# Designing an Antibody Fv Against NusB from *Chromobacterium violaceum*

The target is the transcription antitermination protein NusB from *Chromobacterium violaceum*.

Target sequence: MKTARRRAREFAVQGIYEWELNPDRPASLIEKHLRENEYFAKADEALFRSILYGVLKDVELLSAQVGRYYERAEDEVSPVERAVLLMAALELTQSPETPYPVIINEAIEITKTFGGTDGHKFVNGVLDKLAAEVRGDEVLAQKQRRKQD

Starting antibody Fv, heavy and light chains: VH: EVQLQESGPSLVKPSQTLSLTCSVTGDSVTSRSWSWIRKFPGNKLEYMGYISYGGSTYYHPSLKSRISITRDTSKNQYYLQLNSVTTEDTATYYCASLKLGVWGAGTTVTVSS VL: DIVLTQSPATLSVTPGDSVSLSCRASQSVLMDLHWYQQKSHESPRLLIKYAVFRMSGIPSRFSGSGSGTDFTLSINSVETEDFGMYFCQQGSSDPVTFGGGTKLEIK

In silico complex, binder last:
């Protein structure tokens, strides 16, 4: 049972993946292609556009942010893993209203859906470090809350 | 930081070939698509074409018979060649990456006898 | 070719006024509409990418809205450095096309 927001994130990852395969493809043609899917109407359209176009606007910045934490060679990061990491980096840096544990959980689950074996462990490791960097206050507050429980 | 700089003649006679160079720094000329755009007197912008990261070209249909865009990876440059110019080709010429939103300073070319 | 029609051709305003510049596409470009500023003797500066995304370093008084065929660039409280030409550009289909521009000038 997928939520409208999960569907939006999945379509956005697919769109980022399509862009990776052909970076010259117009972003609007990527959206038009994704809208041909019968389930696109069930997705949160505003969230989908925010992620897809936001990532494509800032691909170089977002790539540098996640790349600091790769424990693999750059060419060993799959296009699916890279697409998910770019989406999560966008949300971590530009969507403070979404808690970082939600962002990381969505990235892990989408990696399980589209990725190969164990890709989600790699994604989790990169995003834990990125969240500590760009959401430091929220990460500290979450740790303090856990200690008081 | 990606930077683009146009160079070439400021005056070309009618029927001659206009040749311009764009020097790219801060990025490889093979890493993305690079465009040529011109601005006519009266502030009208015309997209002329691009060379893709893989070396394929696109040319505006109105220019297709006269235009050539090429590159030299060893010099990290790409080039515009516009044949058989007329006074209507008088414009400021820019090299650009539209994806990055980065433009060169522009070079004004006058076509006059 | 996708035609982009910008209106008005000229806006004469006093610093401190708020303005809206229009760009209309002859067919839908979804979000593939971008806004540039060009001041005298300068190259174009990308302000807004994909209709609504302000580029890094662009003042928050600039904002973009719209999708499909109707787009607006808004400047809240115009400053003296904002006078110049404004262009929209579509990237949805080849050839890439630009609007005719709006000149923002001091009244």
């Amino acid at each position: 049972m997928k939520t409208a927001r999960r569907r939006a994130r999945e379509f956005a990852v697919q769109g980022i993946y399509e862009w990776e395969l052909n970076p010259d493809r117009p972003a609007s043609l990527i959206e038009k292609h994704l809208r041909e899917n019968e389930y696109f109407a069930k997705a949160d359209e505003a969230l989908f556009r925010s992620i897809l176009y936001g990532v494509l606007k800032d691909v170089e910045l977002l790539s540098a942010q996640v790349g600091r934490y790769y424990e693999r060679a750059e060419d060993e990061v799959s296009p699916v893993e890279r697409a998910v990491l770019l989406m999560a980096a966008l949300e971590l840096t530009q969507s403070p209203e979404t808690p970082y544990p939600v962002i990381i959980n969505e990235a892990i689950e989408i990696t399980k859906t589209f990725g190969g074996t164990d890709g989600h462990k790699f994604v989790n490791g990169v995003l834990d470090k990125l969240a500590a960097e760009v959401r430091g206050d929220e990460v500290l507050a979450q740790k303090q809350r856990r200690k008081q429980d | 930081e990606v930077q683009l700089q146009e160079s070439g003649p400021s005056l070309v006679k009618p029927s001659q070939t206009l040749s311009l160079t764009c020097s790219v720094t801060g990025d490889s000329v093979t890493s993305r698509s690079w465009s040529w755009i011109r601005k006519f007197p009266g502030n009208k912008l015309e997209y002329m074409g691009y060379i893709s990261y893989g070396g394929s070209t696109y040319y505006h249909p109105s220019l297709k018979s006269r235009i050539s865009i090429t590159r030299d990876t060893s010099k990290n440059q790409y080039y515009l060649q516009l044949n058989s110019v007329t006074t209507e080709d008088t414009a400021t010429y820019y090299c650009a990456s539209l994806k990055l939103g980065v433009w060169g300073a522009g070079t004004t070319v006058t076509v006059s006898s | 070719d996708i035609v982009l029609t910008q209106s008005p051709a000229t806006l004469s305003v006093t610093p401190g006024d708020s303005v809206s510049l229009s760009c209309r596409a002859s067919q839908s470009v979804l979000m593939d509409l971008h806004w540039y500023q060009q001041k005298s003797h300068e190259s174009p500066r990308l302000l807004i990418k994909y209709a609504v995304f302000r580029m890094s370093g662009i003042p928050s008084r600039f904002s973009g809205s719209g999708s499909g065929t109707d787009f607006t660039l808004s400047i809240n409280s115009v400053e003296t450095e904002d006078f110049g030409m404004y262009f929209c550009q579509q990237g949805s289909s080849d050839p890439v096309t630009f609007g005719g521009g709006t000149k923002l000038e001091i009244k």

Every structure and every outcome described here is computed, not measured in a laboratory. Antibody residues are numbered sequentially along each chain.

## 1. Heavy-chain Y53I with light-chain D32L/K49Q/Y50A

Heavy-chain Y53 packs against target P23 and D24. Light-chain D32 hydrogen-bonds to target S28 and to the backbone of A27 and S28, K49 lies against target K57, and Y50 covers target A27, Y53, L56 and K57. This mutant is predicted to bind much worse than the starting design, which remains the working design. The model gives no reliable placement, so there are no new contacts to read. Leucine cannot replace the hydrogen bonds of D32, which may contribute, but four mutations arrive together.

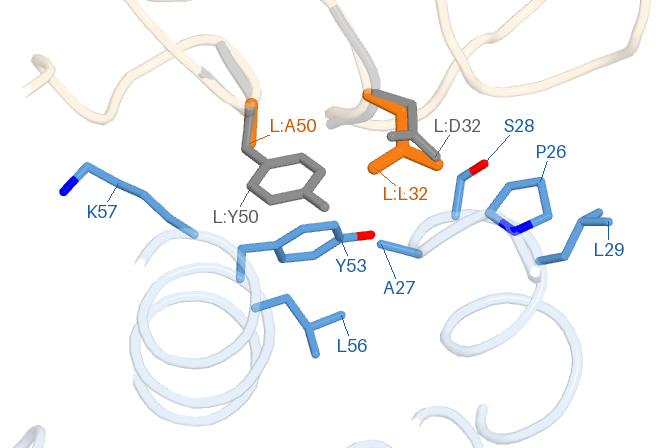
Light-chain D32L and Y50A near target P26, A27, S28, L29, Y53, L56 and K57, with old side chains in gray, new ones in orange and target residues in blue. Each close-up shows one of several predicted models, with close polar atoms joined by dashes; the discussion ignores those that don't recur across predictions.

## 2. Heavy-chain S33N with light-chain Y50F/F53I/S92N

In the working design, heavy-chain S33 hydrogen-bonds to target D24, and light-chain S92 does the same with target S28. Light-chain Y50 packs on target A27, Y53, L56 and K57, while F53 sits against target Y53, G54 and K57. The combination is predicted to bind much worse and is set aside. Its position on the target is too uncertain to describe. Isoleucine gives up the aromatic ring of F53, a possible cost, though no single mutation can be blamed.

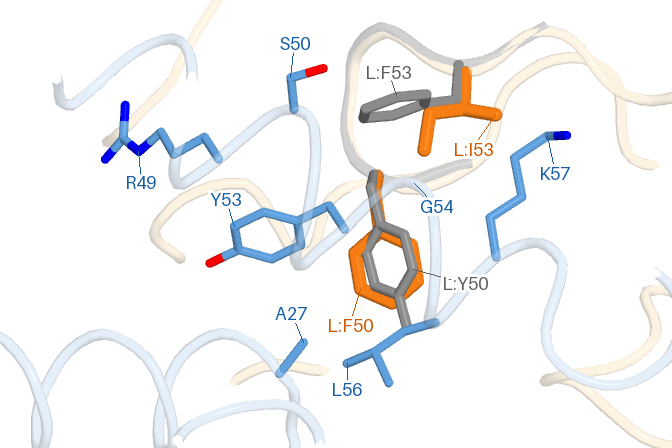
Light-chain Y50F and F53I near target A27, R49, S50, Y53, G54, L56 and K57.

## 3. Light-chain V52S

V52 has no steady contact with the target, so this single mutation swaps a small greasy side chain for a small polar one away from direct contact. Even so, the mutant is predicted to bind much worse, and the working design stands. The model does not settle on a trustworthy complex, and the contacts offer no explanation.

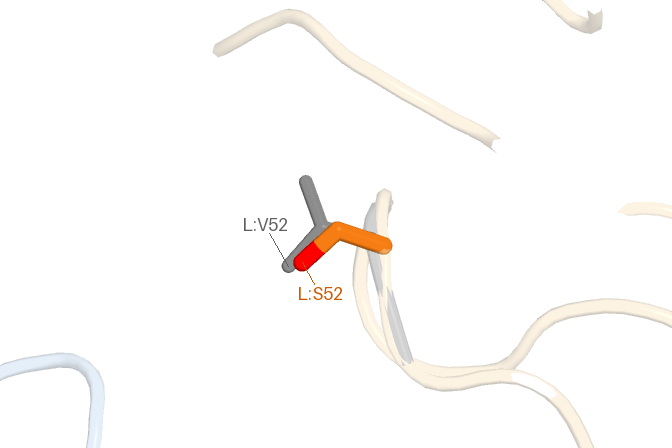
Light-chain V52S, with no target residue close enough to be drawn.

## 4. Heavy-chain L100Y with light-chain Y50R/R54P/S92G

Heavy-chain L100 makes only slight contact with target E60, and light-chain R54 is similarly marginal at target K57. Light-chain Y50 has its broad contact with target A27, Y53, L56 and K57, and S92 its hydrogen bond to target S28. Together, the four mutations are predicted to make binding much worse, so none is kept. No dependable new contacts emerge. R50 would bring positive charge toward target K57, and repulsion there is one plausible problem among several.

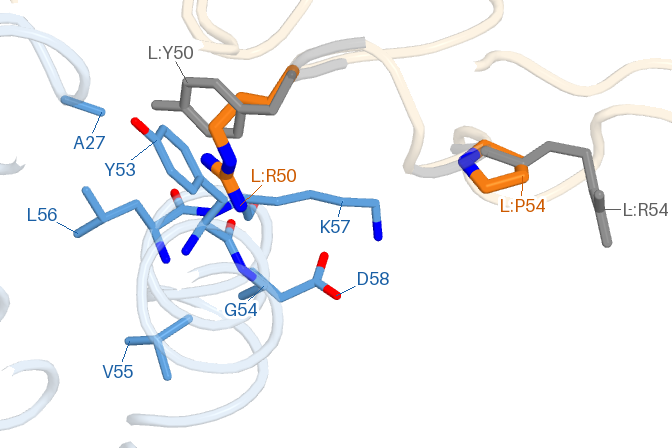
Light-chain Y50R and R54P near target A27, Y53, G54, V55, L56, K57 and D58.

## 5. Light-chain S92Q

Here only S92 changes, the residue that hydrogen-bonds to target S28. Glutamine is also polar but considerably longer. The mutant is predicted to bind much worse, and S92 stays. Since the replacement can still hydrogen-bond in principle, its extra length may be what fits poorly, but the modelled complex is too uncertain to show this.

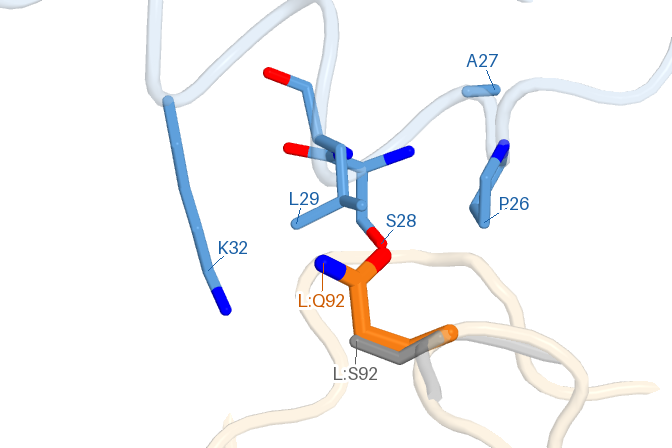
Light-chain S92Q near target P26, A27, S28, L29 and K32.

## 6. Light-chain V29L/R54Y

Both positions lie at the edge of the interface: V29 has a slight contact with target S28, and R54 has one with target K57. Changing them together is predicted to bind much worse than the working design, which is retained. The new side chains cannot be placed with confidence. Such weak starting contacts do not explain so large a drop, and the pair leaves open which mutation matters more.

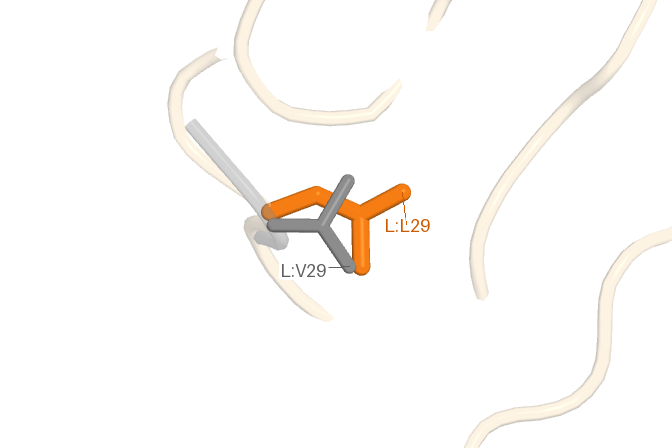
Light-chain V29L, with no target residue close enough to be drawn.

## 7. Light-chain D32N

D32 hydrogen-bonds to the side chain of target S28 and to the backbone of A27 and S28. Asparagine is nearly the same size and still polar, but it carries no negative charge. This mutant is predicted to bind much worse, so D32 remains. With size and polarity largely preserved, the missing charge is the likeliest reason, although the model offers no firm complex to confirm it.

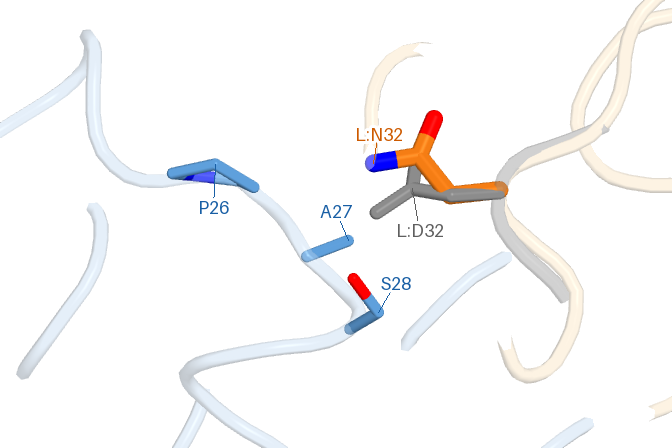
Light-chain D32N near target P26, A27 and S28.

## 8. Heavy-chain L100I

L100 grazes target E60 and does little else at the interface. Isoleucine has the same number of atoms, branched differently. The mutant is predicted to bind better and becomes the working design. Curiously, I100 has no steady contact with the target at all, so the contacts do not account for the gain.

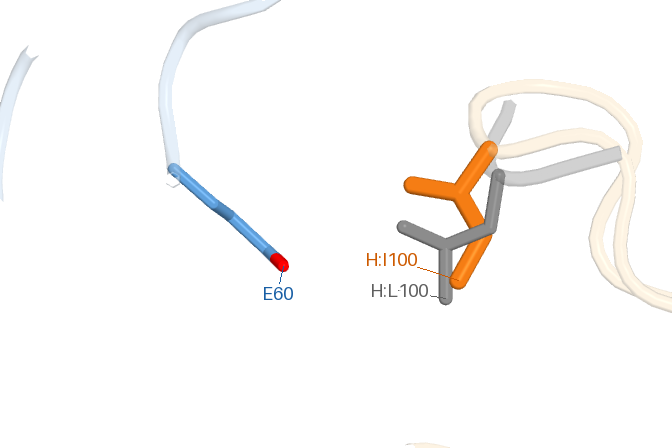
Heavy-chain L100I near target E60.

## 9. Light-chain S28P/Y50T

Light-chain S28 has no steady contact with the target, whereas Y50 packs on target A27, Y53, L56 and K57. The double mutant is predicted to bind much worse than the working design with I100, which carries on unchanged. Its placement is unreliable. Threonine is smaller than tyrosine and has no aromatic ring, so lost coverage at position 50 may contribute; S28P could matter too.

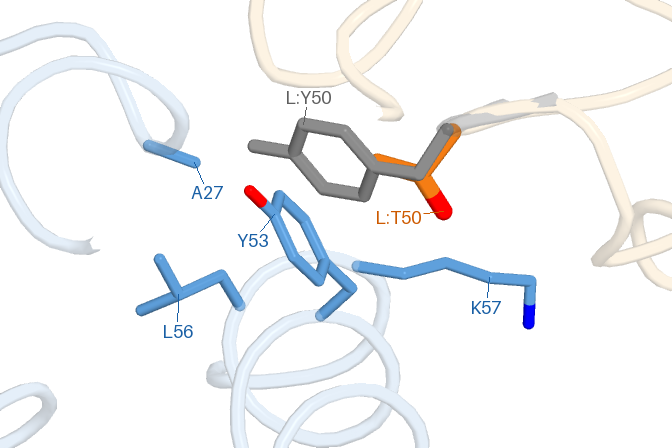
Light-chain Y50T near target A27, Y53, L56 and K57.

## 10. Heavy-chain K99R with light-chain V29I

In the current model, heavy-chain K99 only skims target P23, D24 and R25, and light-chain V29 lightly meets target S28. This pair is predicted to bind better, and both mutations are carried forward. R99 now forms a salt bridge with target E60 and hydrogen-bonds to the backbone of L56. I29 keeps the same slight contact, while light-chain D32 loses its hydrogen bond to the backbone of A27. The new charge pairing probably helps, though V29I was not tested separately.

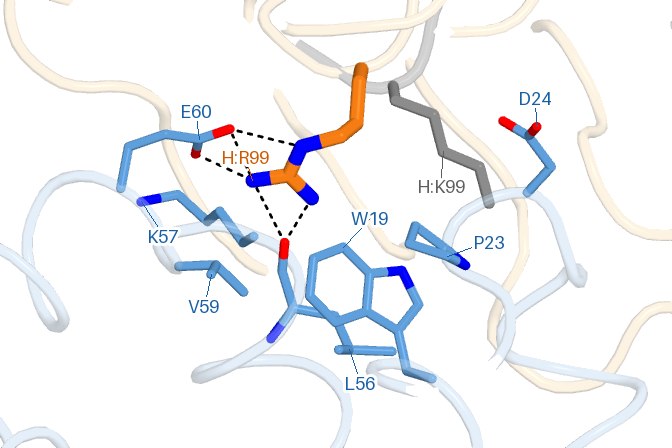
Heavy-chain K99R near target W19, P23, D24, L56, K57, V59 and E60.

## 11. Heavy-chain Y53K with light-chain L30P/Y50F/S92Y

Heavy-chain Y53 packs on target P23 and D24. On the light chain, L30 lies against target S28, E31 and K32, Y50 covers A27, Y53, L56 and K57, and S92 hydrogen-bonds to S28. The quadruple mutant is predicted to bind much worse, leaving the working design as it was. No clear interface results. Proline restricts the backbone and may disturb the loop around L30, but the other three mutations are equally open to suspicion.

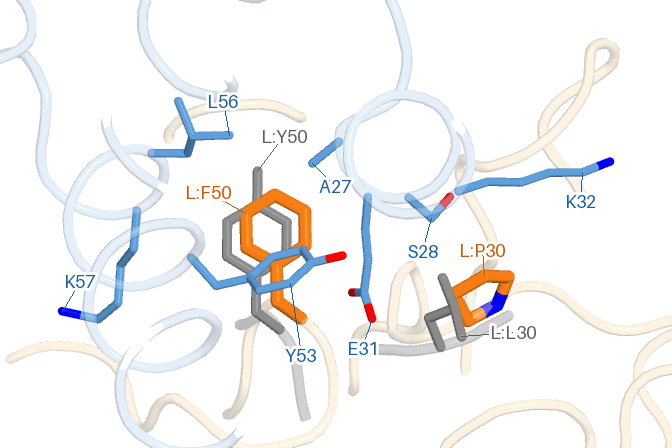
Light-chain Y50F and L30P near target A27, S28, E31, K32, Y53, L56 and K57.

## 12. Heavy-chain R99I with light-chain M31N/Y50V/F53Q

R99 holds the salt bridge to target E60 and the hydrogen bond to the backbone of L56. Light-chain M31 packs on target R49 and Y53, Y50 on A27, Y53, L56 and K57, and F53 on Y53, G54 and K57. Replacing all four is predicted to bind much worse, and the mutant is discarded. The model cannot position it convincingly. Isoleucine has no charge to pair with E60, one likely loss among several.

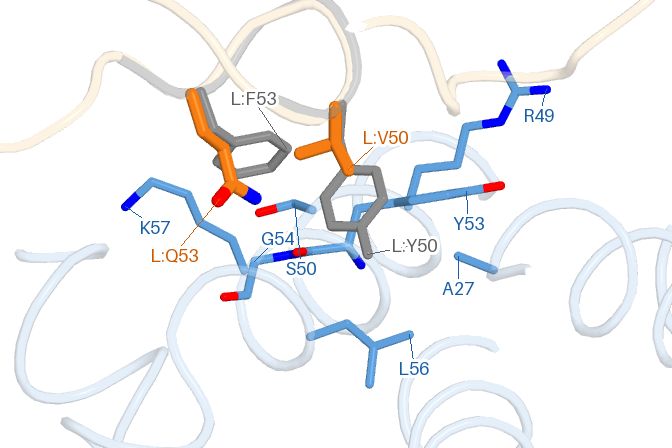
Light-chain F53Q and Y50V near target A27, R49, S50, Y53, G54, L56 and K57.

## 13. Heavy-chain Y53N with light-chain D32T

Heavy-chain Y53 rests on target P23 and D24, while light-chain D32 hydrogen-bonds to the side chain and backbone of target S28. The double mutant is predicted to bind much worse, so both original residues stay. Its contacts remain unresolved. Like asparagine before it, threonine removes the negative charge at position 32, which may be costly, but Y53N clouds the comparison.

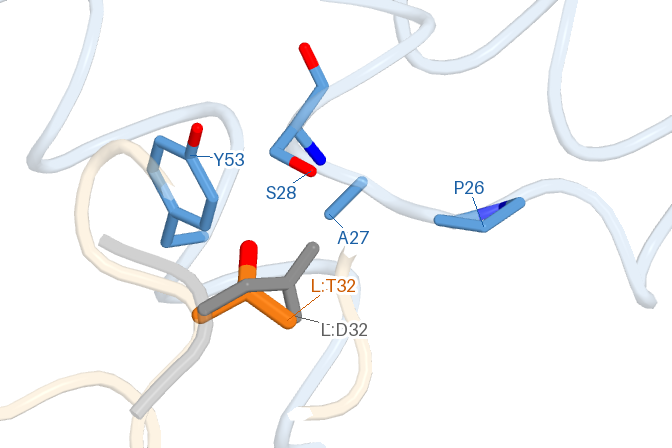
Light-chain D32T near target P26, A27, S28 and Y53.

## 14. Heavy-chain R99F with light-chain L30R/D32S/G91L

R99 pairs with target E60, light-chain L30 packs on target S28, E31 and K32, D32 hydrogen-bonds to S28, and G91 makes slight contact with P26. With all four changed, the mutant is predicted to bind much worse and goes no further. Nothing about its interface can be read reliably. Phenylalanine cannot form the salt bridge to E60, a probable handicap, but the mutations are not separated.

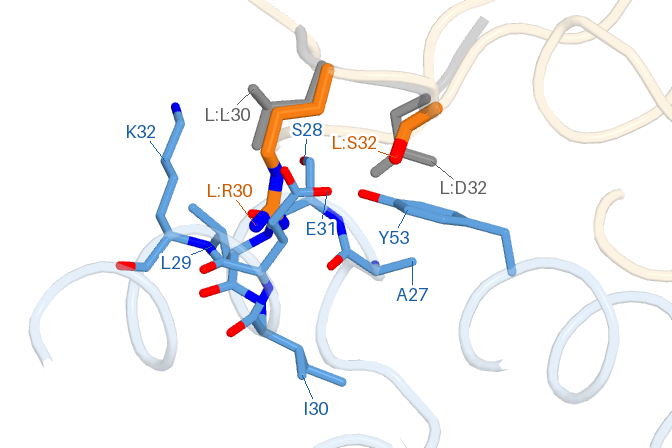
Light-chain L30R and D32S near target A27, S28, L29, I30, E31, K32 and Y53.

## 15. Heavy-chain Y53R with light-chain D32E/V52S/S92D

Heavy-chain Y53 packs on target P23 and D24. Light-chain D32 and S92 both hydrogen-bond to target S28, and V52 has no steady contact. This mutant is predicted to bind better and becomes the working design. R53 still packs on P23, though no longer on D24. E32 keeps the bonds to S28 and regains one to the backbone of A27. D92 retains its bond to S28 and adds a salt bridge with K32, while the backbone of light-chain R54 hydrogen-bonds to K57. S52 still touches nothing steadily. The new charge pairing with K32 is a plausible benefit, but the four mutations share the credit.

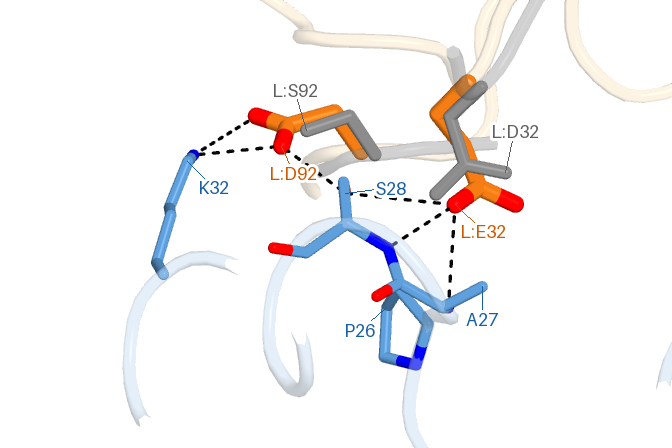
Light-chain D32E and S92D near target P26, A27, S28 and K32.

## 16. Light-chain F53W

F53 now packs on target S50, Y53, G54 and K57. Tryptophan keeps the aromatic character but is larger. This single mutant is predicted to bind much worse, so F53 is kept. The modelled complex is not dependable enough to reveal a clash, but the added bulk is a reasonable suspect.

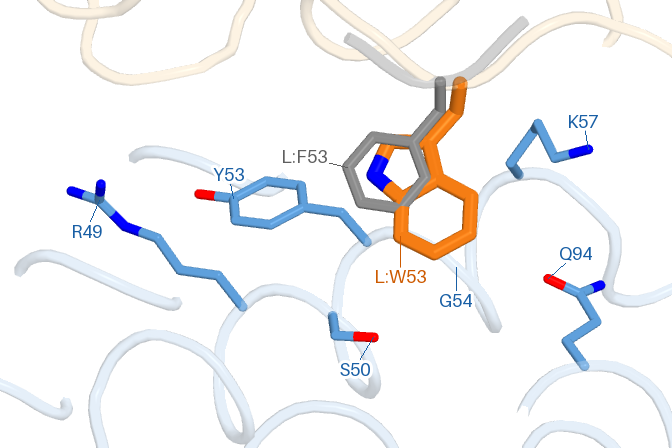
Light-chain F53W near target R49, S50, Y53, G54, K57 and Q94.

## The best design

The best design is the mutant from section 15. It combines heavy-chain Y53R/K99R/L100I with light-chain V29I/D32E/V52S/S92D, and is predicted to bind much better than the starting design, with a confidently modelled interface.

Final antibody Fv, heavy and light chains: VH: EVQLQESGPSLVKPSQTLSLTCSVTGDSVTSRSWSWIRKFPGNKLEYMGYISRGGSTYYHPSLKSRISITRDTSKNQYYLQLNSVTTEDTATYYCASLRIGVWGAGTTVTVSS VL: DIVLTQSPATLSVTPGDSVSLSCRASQSILMELHWYQQKSHESPRLLIKYASFRMSGIPSRFSGSGSGTDFTLSINSVETEDFGMYFCQQGDSDPVTFGGGTKLEIK

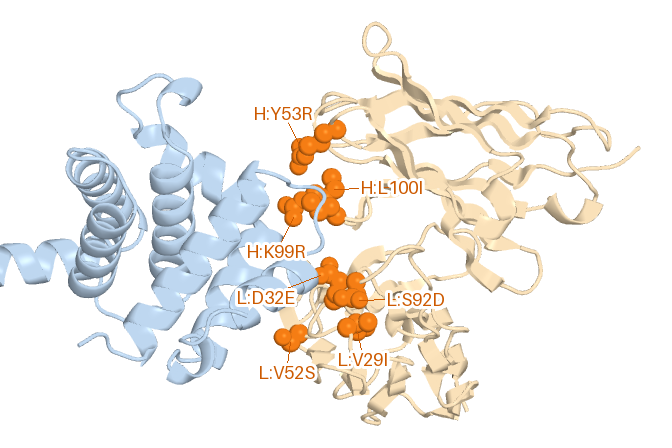
The whole final complex, with the target in pale blue, the binder in pale orange and the side chains that differ from the start as orange spheres.

## What this target wants from a binder

The predictions favor positive charge facing target E60. Heavy-chain R32 and R99 both pair with it in the final model, and the uncharged replacements at 99 appear only in mutants predicted to bind worse, always alongside other mutations.

Around target S28 and K32, they favor acidic side chains on the light chain. At position 32, aspartate or glutamate suits the site, while asparagine alone is enough to spoil the prediction. At position 92, aspartate is compatible with a better result and can pair with K32; the longer glutamine fails alone.

Near target Y53 and K57, the predictions favor keeping light-chain F53: isoleucine and glutamine fail in combinations, and tryptophan fails alone. Y50 also looks worth keeping, since every mutant that changes it is predicted to bind worse, but none tests it alone. L30 and M31 deserve the same cautious treatment.

Heavy-chain position 53 accepts arginine in a successful combination, while isoleucine, lysine and asparagine appear only in unsuccessful ones. Contacts are not the whole story, either. L100I helps without gaining any, and V52S hurts alone yet belongs to the best design, so a mutation's predicted effect can depend on its surroundings.